Q: The target is a DUF732 domain-containing protein from Actinomycetes, and the binder is a nanobody.
Target sequence: MTAYRHIRSSVIPAAALLIAAAPMSRADPIDFYHDVTAIGVTSSDGEEGVIDIGKAICYALEHGRTPEQVARQLFYNSAVSNKNNGISLEQARQEVTFAVNDMCPP
Starting nanobody, numbered sequentially rather than by an antibody scheme: QVQLVESGGGLVQAGGSLRLSCAASGALSSLKIVTWFRQAPGKEREFVAAVIIGDGSTTYLPSVKGRFTISRDNAKNTVYLQMSSLKPEDTAVYYCGGLPQRTRRGRRRYLYWGQGTQVTVSS

This is the structural model for those sequences.
């Protein structure tokens, strides 16, 4: 049983959705969740929200967006949704890296 | 499981500096990420800074960026949080958390942390 409540560093709305990458050979959504929470990235929808964001990252990368473009979008979206109390660009860049390593198909 | 022990907290006037230490009972290379969190009374725990052990990259809570620096000394198996330009709102218990490296026989990977060290910044 976890003694911790959620780390409240930033909240990214789980903007829709649709189509997740198929996380297979090296994908482990639970590893992604732990990695991003260790750098202060959370979601108001909890673990499910974080994993949904990871799926959205993988989708964007597969469809031609660069990691930097995705990171900047995450940064912008979090700032708008939290009145500039969102994640930093550096947190967003690391979030994308964790998604590539933990969730996205090869 | 590597144990983490925080130290270096204390009472300091606004504008002052402190260096917190997070001493690990084993090699830092067994950890993927070391993270500082803080919790003020009546508030939820808040991320402060992290270092990715493998490549040394760091991340910071925006409100502390430029004032706090996370660093490590692999020989001493210790991670530091250098805090400067301290403000009363930095008053909190500071915790050092560790996320282990993933292994093939991998057991539960979860962020765990020490007992905390109190930092009090007076105006």
């Amino acid at each position: 049983m976890t003694a911790y409540r959620h780390i409240r560093s930033s909240v990214i709305p789980a903007a829709a959705l649709l189509i997740a990458a198929a996380p297979m050979s090296r994908a482990d959504p639970i590893d992604f969740y732990h990695d991003v929470t260790a750098i202060g990235v959370t979601s108001s929808d909890g673990e499910e929200g974080v994993i949904d964001i990871g799926k959205a990252i993988c989708y964007a990368l597969e469809h031609g967006r660069t990691p930097e473009q995705v990171a900047r979008q995450l940064f912008y979206n979090s700032a708008v949704s939290n009145k500039n109390n969102g994640i930093s660009l550096e947190q967003a860049r690391q979030e994308v890296t964790f998604a590539v390593n933990d969730m996205c198909p090869p | 499981q590597v144990q983490l022990v925080e130290s270096g907290g204390g009472l300091v006037q606004a504008g002052g500096s402190l260096r917190l230490s997070c001493a690990a009972s084993g090699a830092l290379s067994s950890l993927k990420i070391v993270t500082w969190f803080r919790q003020a009374p009546g508030k939820e725990r808040e991320f402060v800074a992290a270092v990715i052990i493998g490549d040394g990259s760091t991340t910071y809570l925006p409100s502390v960026k430029g004032r706090f620096t996370i660093s490590r000394d692999n020989a001493k198996n210790t991670v530091y949080l250098q805090m400067s330009s301290l403000k009363p709102e930095d008053t909190a218990v500071y915790y050092c958390g560790g996320l282990p490296q993933r292994t093939r026989r991998g057991r539960r990977r979860y962020l765990y942390w020490g007992q905390g060290t109190q930092v009090t910044v007076s105006s």
Every structure here is computed, and so is every effect on binding; none of it has been measured. The first mutant is Leu99Phe, in CDR3. How does that swap rate as a change to the binder's binding?

A: Harmful, most likely. In the starting design, the binder's Leu99 packs against target His34 and Asp35. Phe99 packs on target Ala38 instead, and the pose shifts. Binder Arg102 loses its salt bridge with Asp31, while Lys32 gains one with Asp102. The larger ring may simply fit this spot less well than leucine. The starting design stays the running best.

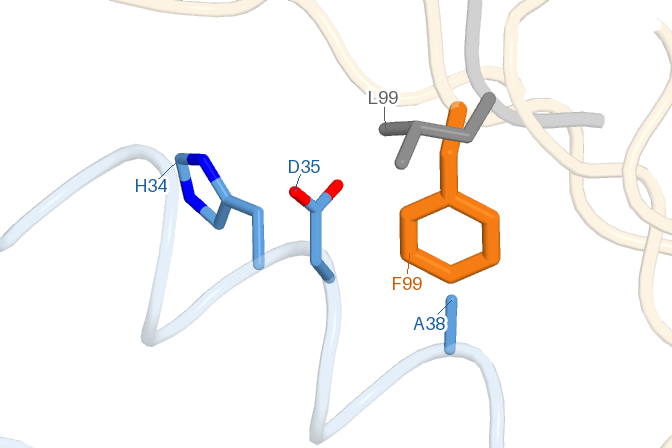
Leu99Phe in close-up, with the old side chain gray, the new one orange and target residues His34, Asp35 and Ala38 blue. Dashes in these pictures mark polar contacts in a single prediction; the discussion ignores those that don't recur across predictions.

Q: Same position, different swap: Leu99Pro. What is its effect on binding to the target?

A: Unfavourable: binding is predicted to suffer badly. The model finds no pose it trusts for this mutant, so its contacts can't be compared with leucine's packing on His34 and Asp35. Proline is rigid and restricts the backbone, which may disturb the CDR3 loop. The swap is dropped.

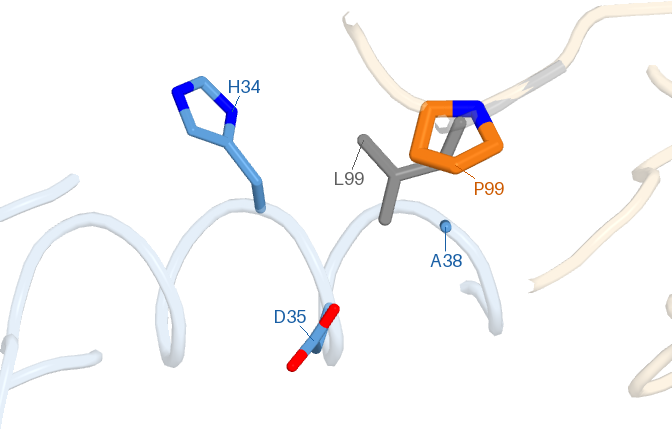
Leu99Pro laid onto the earlier design's pose, with target residues His34, Asp35 and Ala38.

Q: Over to CDR1 and Thr35Leu. Briefly, what does it do to binding?

A: Impairs it, by prediction. Thr35's side chain hydrogen-bonds to the backbone of target Ala38. Leucine has no polar group to replace that bond, a likely reason for the loss, though the mutant's pose is too uncertain to show what happens instead. Threonine stays.

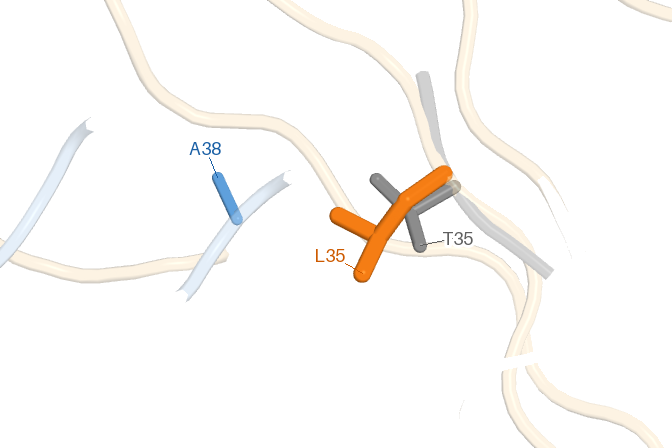
Thr35Leu in close-up, with target residue Ala38.

Q: Ser57Gly, in CDR2. Is the target bound less tightly after it?

A: No, about equally tightly, the model expects. Ser57 only grazes target Gln94, and Gly57 has no lasting contact with the target at all. With so little touching to begin with, there is probably little to lose. A tie doesn't displace the running best, so serine stays.

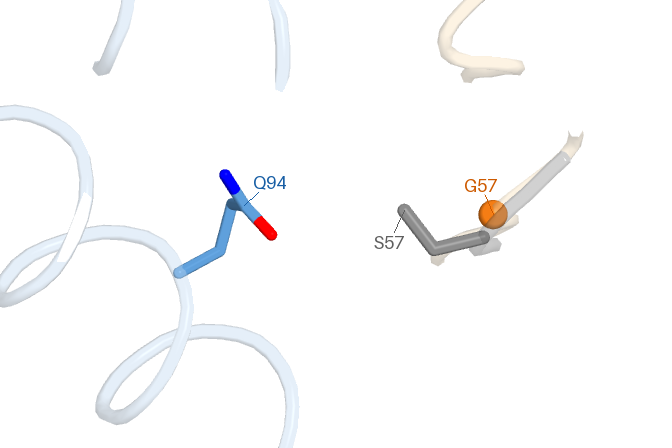
Ser57Gly in close-up, with target residue Gln94.

Q: Next, Arg109Phe, back in CDR3. How does it rate?

A: Harmful, most likely. Arg109 forms salt bridges with target Asp31 and Asp35, and its backbone hydrogen-bonds to His34. Phenylalanine is uncharged, so it can't form those bridges, but it also puts a bulky ring there. This mutant can't separate the two effects, and its predicted pose is unreliable. Arginine stays.

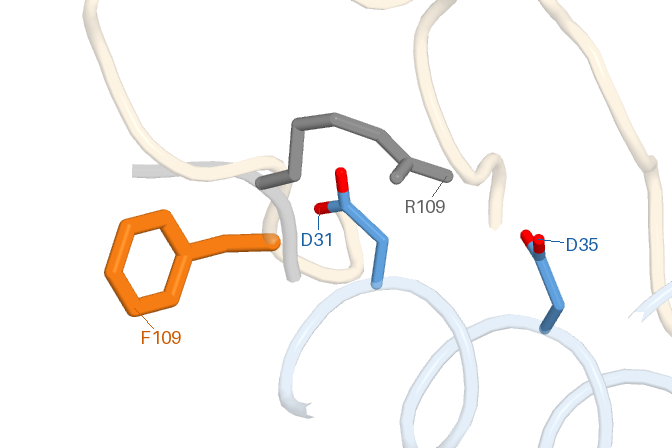
Arg109Phe in close-up, with target residues Asp31 and Asp35.

Q: Ala50Val, in CDR2, is a small change on paper. How would you characterise its effect?

A: Unfavourable: binding is expected to weaken. Ala50 packs against target Ile39. Valine is just as nonpolar but larger, so crowding is a reasonable suspicion. No dependable pose emerges to confirm it. Alanine stays in the running best.

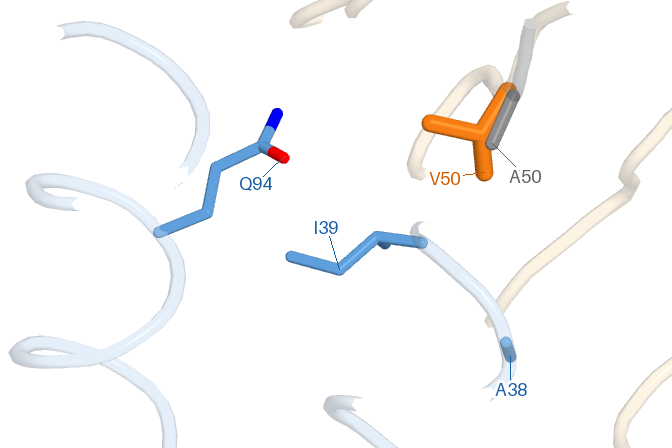
Ala50Val in close-up, with target residues Ala38, Ile39 and Gln94.

Q: Leu111Ser, near the end of CDR3. Briefly, and binding?

A: No effect to speak of, in the model. Neither Leu111 nor Ser111 holds a steady contact with the target, which fits the flat result. The pose does shift, but the prediction is no better for it, and leucine stays.

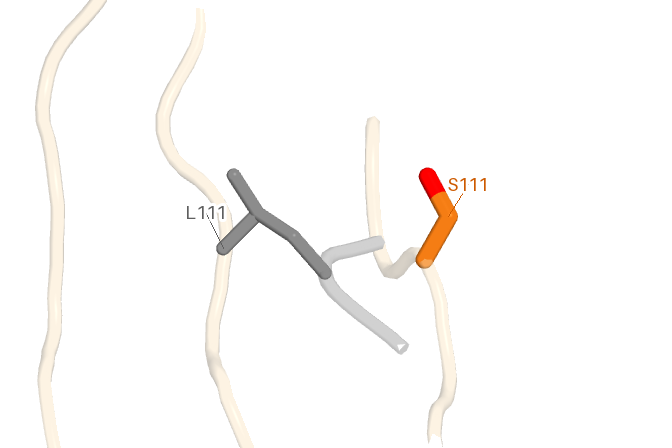
Leu111Ser, with the old binder laid onto the new pose; no target residue is close enough to be drawn.

Q: Lys32Glu reverses a charge in CDR1. Is the target bound less tightly?

A: Yes, much less tightly, by prediction. Lys32 packs on target Asp35 and forms a salt bridge with it. Glutamate would set a negative charge where a positive one met Asp35, so repulsion is the likely cause. The mutant's own pose is too doubtful to read. Lysine stays.

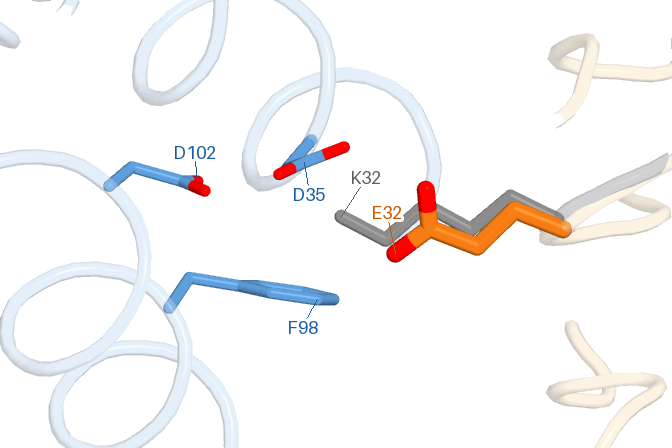
Lys32Glu laid onto the earlier design's pose, with target residues Asp35, Phe98 and Asp102.

Q: Arg109 again, this time as Arg109Ser. How does that swap rate?

A: Neutral, most likely. Ser109 keeps no steady contact with the target, so the salt bridges to Asp31 and Asp35 are gone. The pose shifts, and neighbouring Arg108 picks up a salt bridge with Asp35, which may compensate, even though Lys65 loses its own with target Glu90. Losing the charge at 109 is therefore not enough to explain why Arg109Phe does worse; the ring's bulk may matter. The running best is unchanged.

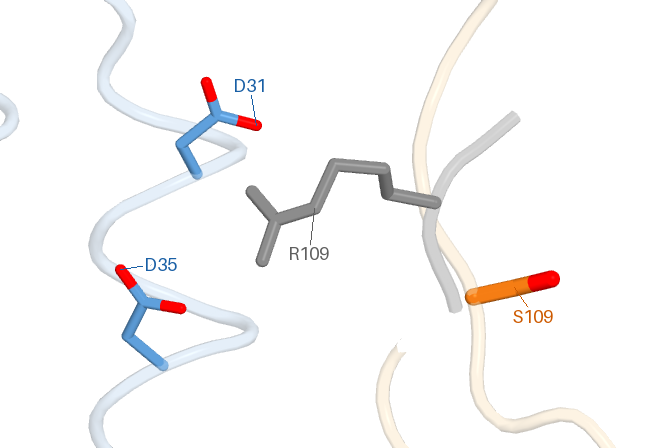
Arg109Ser in close-up, with target residues Asp31 and Asp35.

Q: And Leu99Ala, which trims the side chain at 99? Characterise its effect.

A: Unfavourable: the predicted binding drops. Alanine is nonpolar like leucine but offers much less surface to pack on His34 and Asp35, a plausible reason for the loss. The pose is again uncertain. With phenylalanine, proline and alanine all ranked below it, leucine stays at 99.

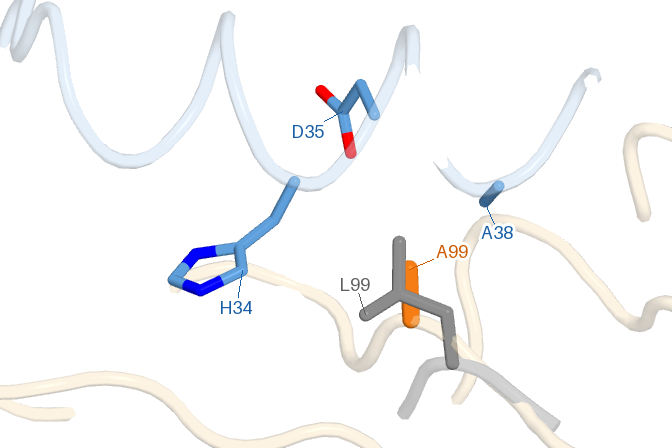
Leu99Ala in close-up, with target residues His34, Asp35 and Ala38.

Q: Leu111Ile keeps the atoms and changes only the branching. Briefly, and binding?

A: Improves it, by prediction. Leu111 has no steady contact with the target, whereas Ile111 packs on Ala38. The pose shifts too: Leu99 now also reaches Ala38, Ile33 packs on Asp35, and the backbone of Gly106 hydrogen-bonds to Asp28. The gain may come from this wider resettling as much as from Ile111 itself. This mutant becomes the running best, so later swaps are made on top of Ile111.

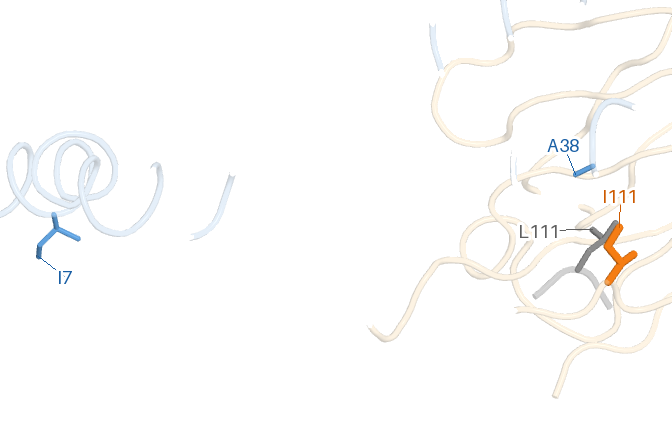
Leu111Ile in close-up, with target residues Ile7 and Ala38.

Q: On that new background, Ala50Leu. Is the target bound less tightly?

A: Yes, far less tightly, the model suggests. Ala50 still packs on target Ile39, and leucine is larger again than valine, which also ranked below alanine. Both results fit a site with little spare room, though neither mutant gives a trustworthy pose. Alanine stays.

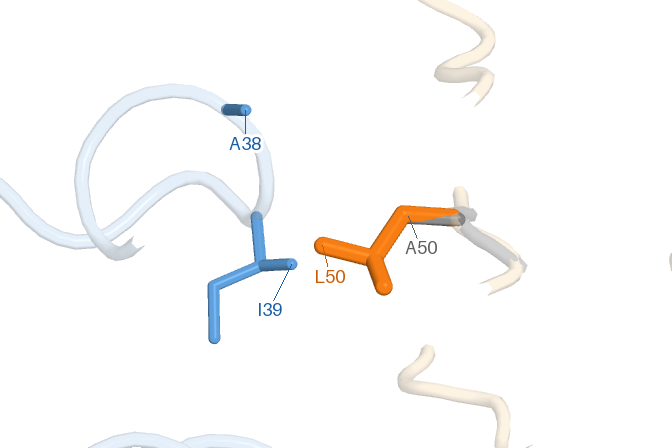
Ala50Leu laid onto the earlier design's pose, with target residues Ala38 and Ile39.

Q: Thr35Leu comes up a second time, now alongside Ile111. How does it rate here?

A: Harmful, most likely, and by a large margin this time. The contact at stake is the same: Thr35's side-chain hydrogen bond to the backbone of Ala38, which leucine can't make. The pose is uncertain once more, but the direction of the result holds on both backgrounds. Threonine stays.

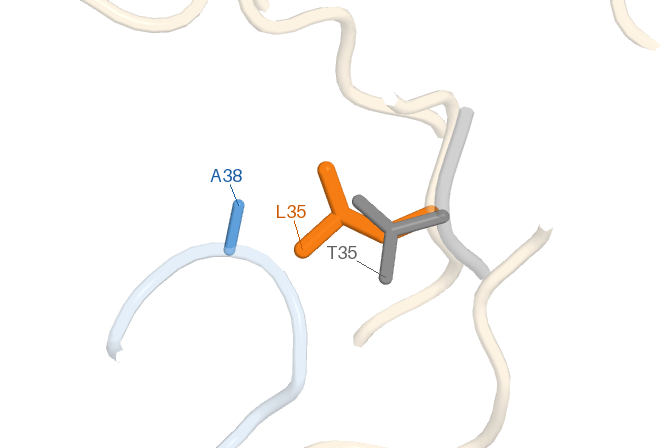
Thr35Leu in close-up on the newer background, with target residue Ala38.

Q: Thr59Phe, in CDR2. Characterise its effect.

A: Favourable: binding is predicted to improve greatly. Thr59 packs on target Glu90 and Gln91. Phe59 keeps both and adds Ile39 and Gln94. Some contacts go: Ile33 with Asp35, Ser57's hydrogen bond to Gln94, and Gly106's backbone bond to Asp28. The broad aromatic ring's extra packing probably outweighs them. The mutant becomes the running best, carrying Phe59 and Ile111.

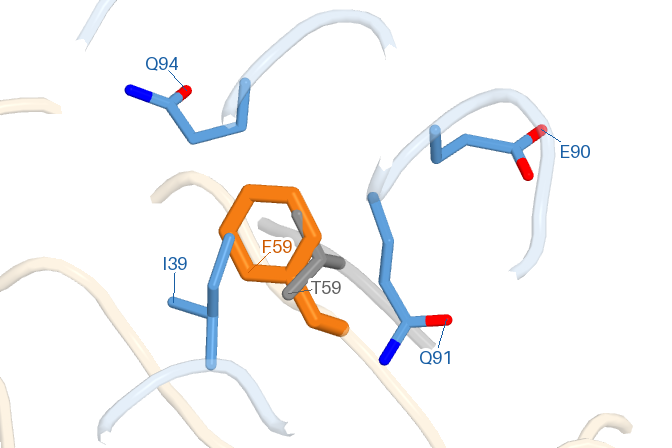
Thr59Phe in close-up, with target residues Ile39, Glu90, Gln91 and Gln94.

Q: With Phe59 in place, Arg109Leu. Briefly, and binding?

A: No effect, as far as the model can tell. Arg109 has salt bridges with Asp31 and Asp35 and packs on Asp31; Leu109 has no steady contact with the target. The pose shifts, but the listed contacts don't explain how the loss is absorbed. Like serine, leucine is tolerated here. Arginine stays, as the swap brings no gain.

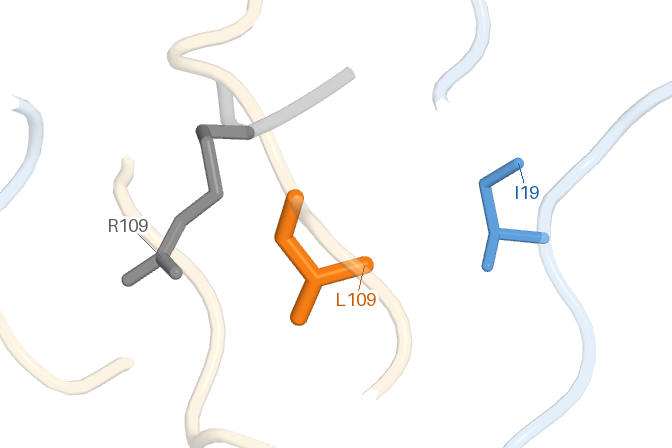
Arg109Leu, with the old binder laid onto the new pose and target residue Ile19.

Q: Tyr110Phe, next door, removes only a hydroxyl. Is the target bound less tightly?

A: No, equally tightly, by prediction. Tyr110 and Phe110 both pack on target Ala38, so the hydroxyl seems to contribute little. The running best keeps tyrosine.

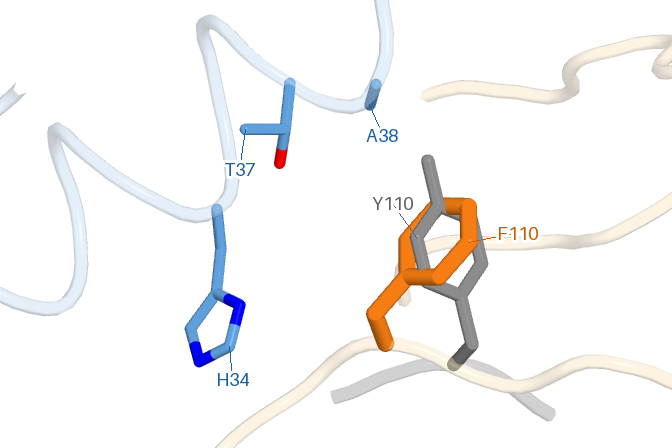
Tyr110Phe in close-up, with target residues His34, Thr37 and Ala38.

Q: Arg102Phe, earlier in CDR3. How does it rate?

A: Neutral, most likely. In the running best, Arg102 packs on target Arg26, and Phe102 has no steady contact. Two positive charges side by side are not an obviously valuable pairing, which may be why losing it costs nothing. Arginine stays.

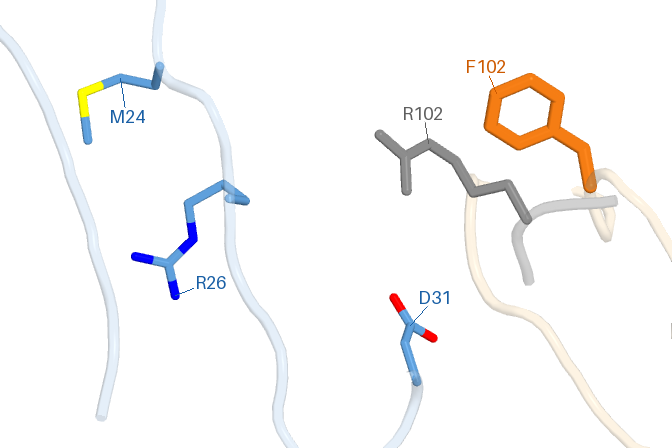
Arg102Phe in close-up, with target residues Met24, Arg26 and Asp31.

Q: Ile52Tyr, in CDR2. What is its effect on binding?

A: Unfavourable: a large predicted loss. Ile52 packs on target Gln94, and Tyr52 hydrogen-bonds to that same residue. Yet contacts disappear elsewhere: Lys32's packing on Asp35, Ile33's on Ile39, and Lys65's salt bridge with Glu90. The bulkier side chain may be disturbing its surroundings, at a cost one new hydrogen bond doesn't cover. Isoleucine stays.

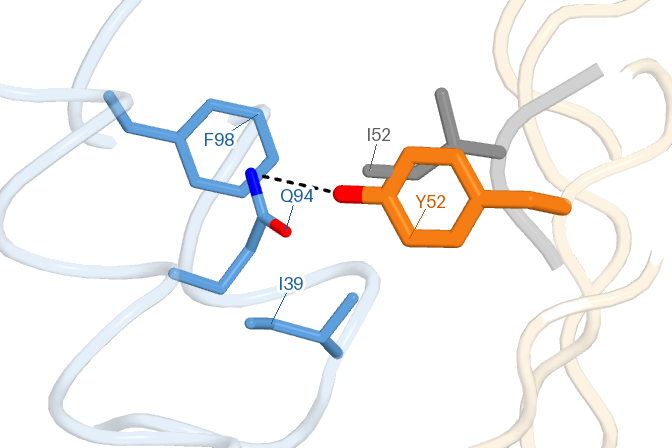
Ile52Tyr in close-up, with target residues Ile39, Gln94 and Phe98.

Q: Tyr110Lys, then, putting a charge where tyrosine sits. Briefly, and binding?

A: Improves it, by prediction. Lys110 itself has no steady contact with the target and gives up tyrosine's packing on Ala38. The gains lie nearby in CDR3: Arg105 packs on Arg26, Gly106's backbone hydrogen-bonds to Asp28, and Arg108 forms a salt bridge with Glu47. An added positive charge may also suit a target surface rich in acids. The swap is kept.

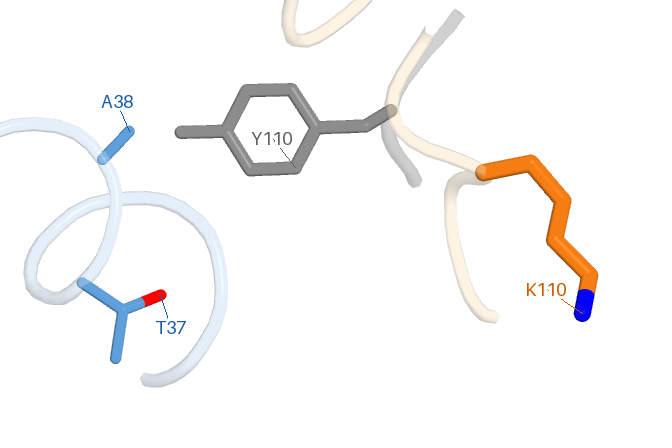
Tyr110Lys in close-up, with target residues Thr37 and Ala38.

Q: Which design is the overall best, then?

A: The last one, which combines Leu111Ile, Thr59Phe and Tyr110Lys. It is predicted to bind far better than the starting design, and its modelled interface is confident.
Final nanobody sequence: QVQLVESGGGLVQAGGSLRLSCAASGALSSLKIVTWFRQAPGKEREFVAAVIIGDGSTFYLPSVKGRFTISRDNAKNTVYLQMSSLKPEDTAVYYCGGLPQRTRRGRRRKIYWGQGTQVTVSS

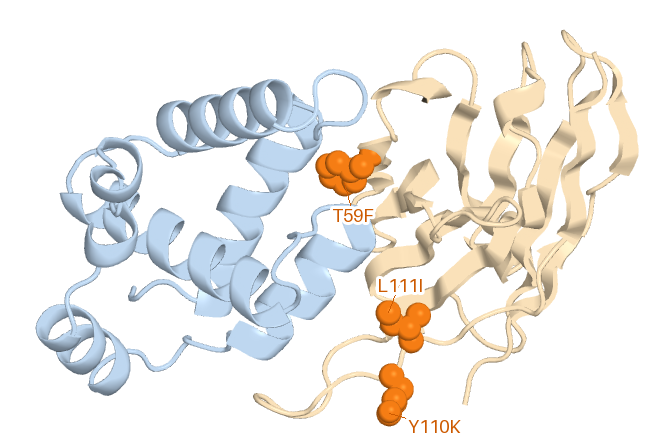
The whole final complex, target pale blue and binder pale orange, with Phe59, Lys110 and Ile111 as orange spheres.

Q: What does this target want from a binder?

A: The predictions favor nonpolar packing around target Ala38 and Ile39, ringed by positive charges facing the target's acids. In CDR2, position 59 wants a large aromatic, the clearest single gain. Position 50 wants to stay as small as alanine, and 52 prefers isoleucine to tyrosine. In CDR1, Lys32 should keep its positive charge opposite Asp35, and Thr35 its hydrogen bond to Ala38's backbone. In CDR3, position 99 wants leucine: phenylalanine, alanine and proline all rank lower.

Other positions are more forgiving. Ser57Gly and Arg102Phe change little, and Arg109 can become serine or leucine, though not phenylalanine, without a clear predicted cost. Isoleucine at 111 and lysine at 110 help, but perhaps through the way CDR3 settles rather than through direct contact. What to avoid is a negative charge at 32, extra bulk at 50, a greasy side chain at 35, and the assumption that every salt bridge is essential.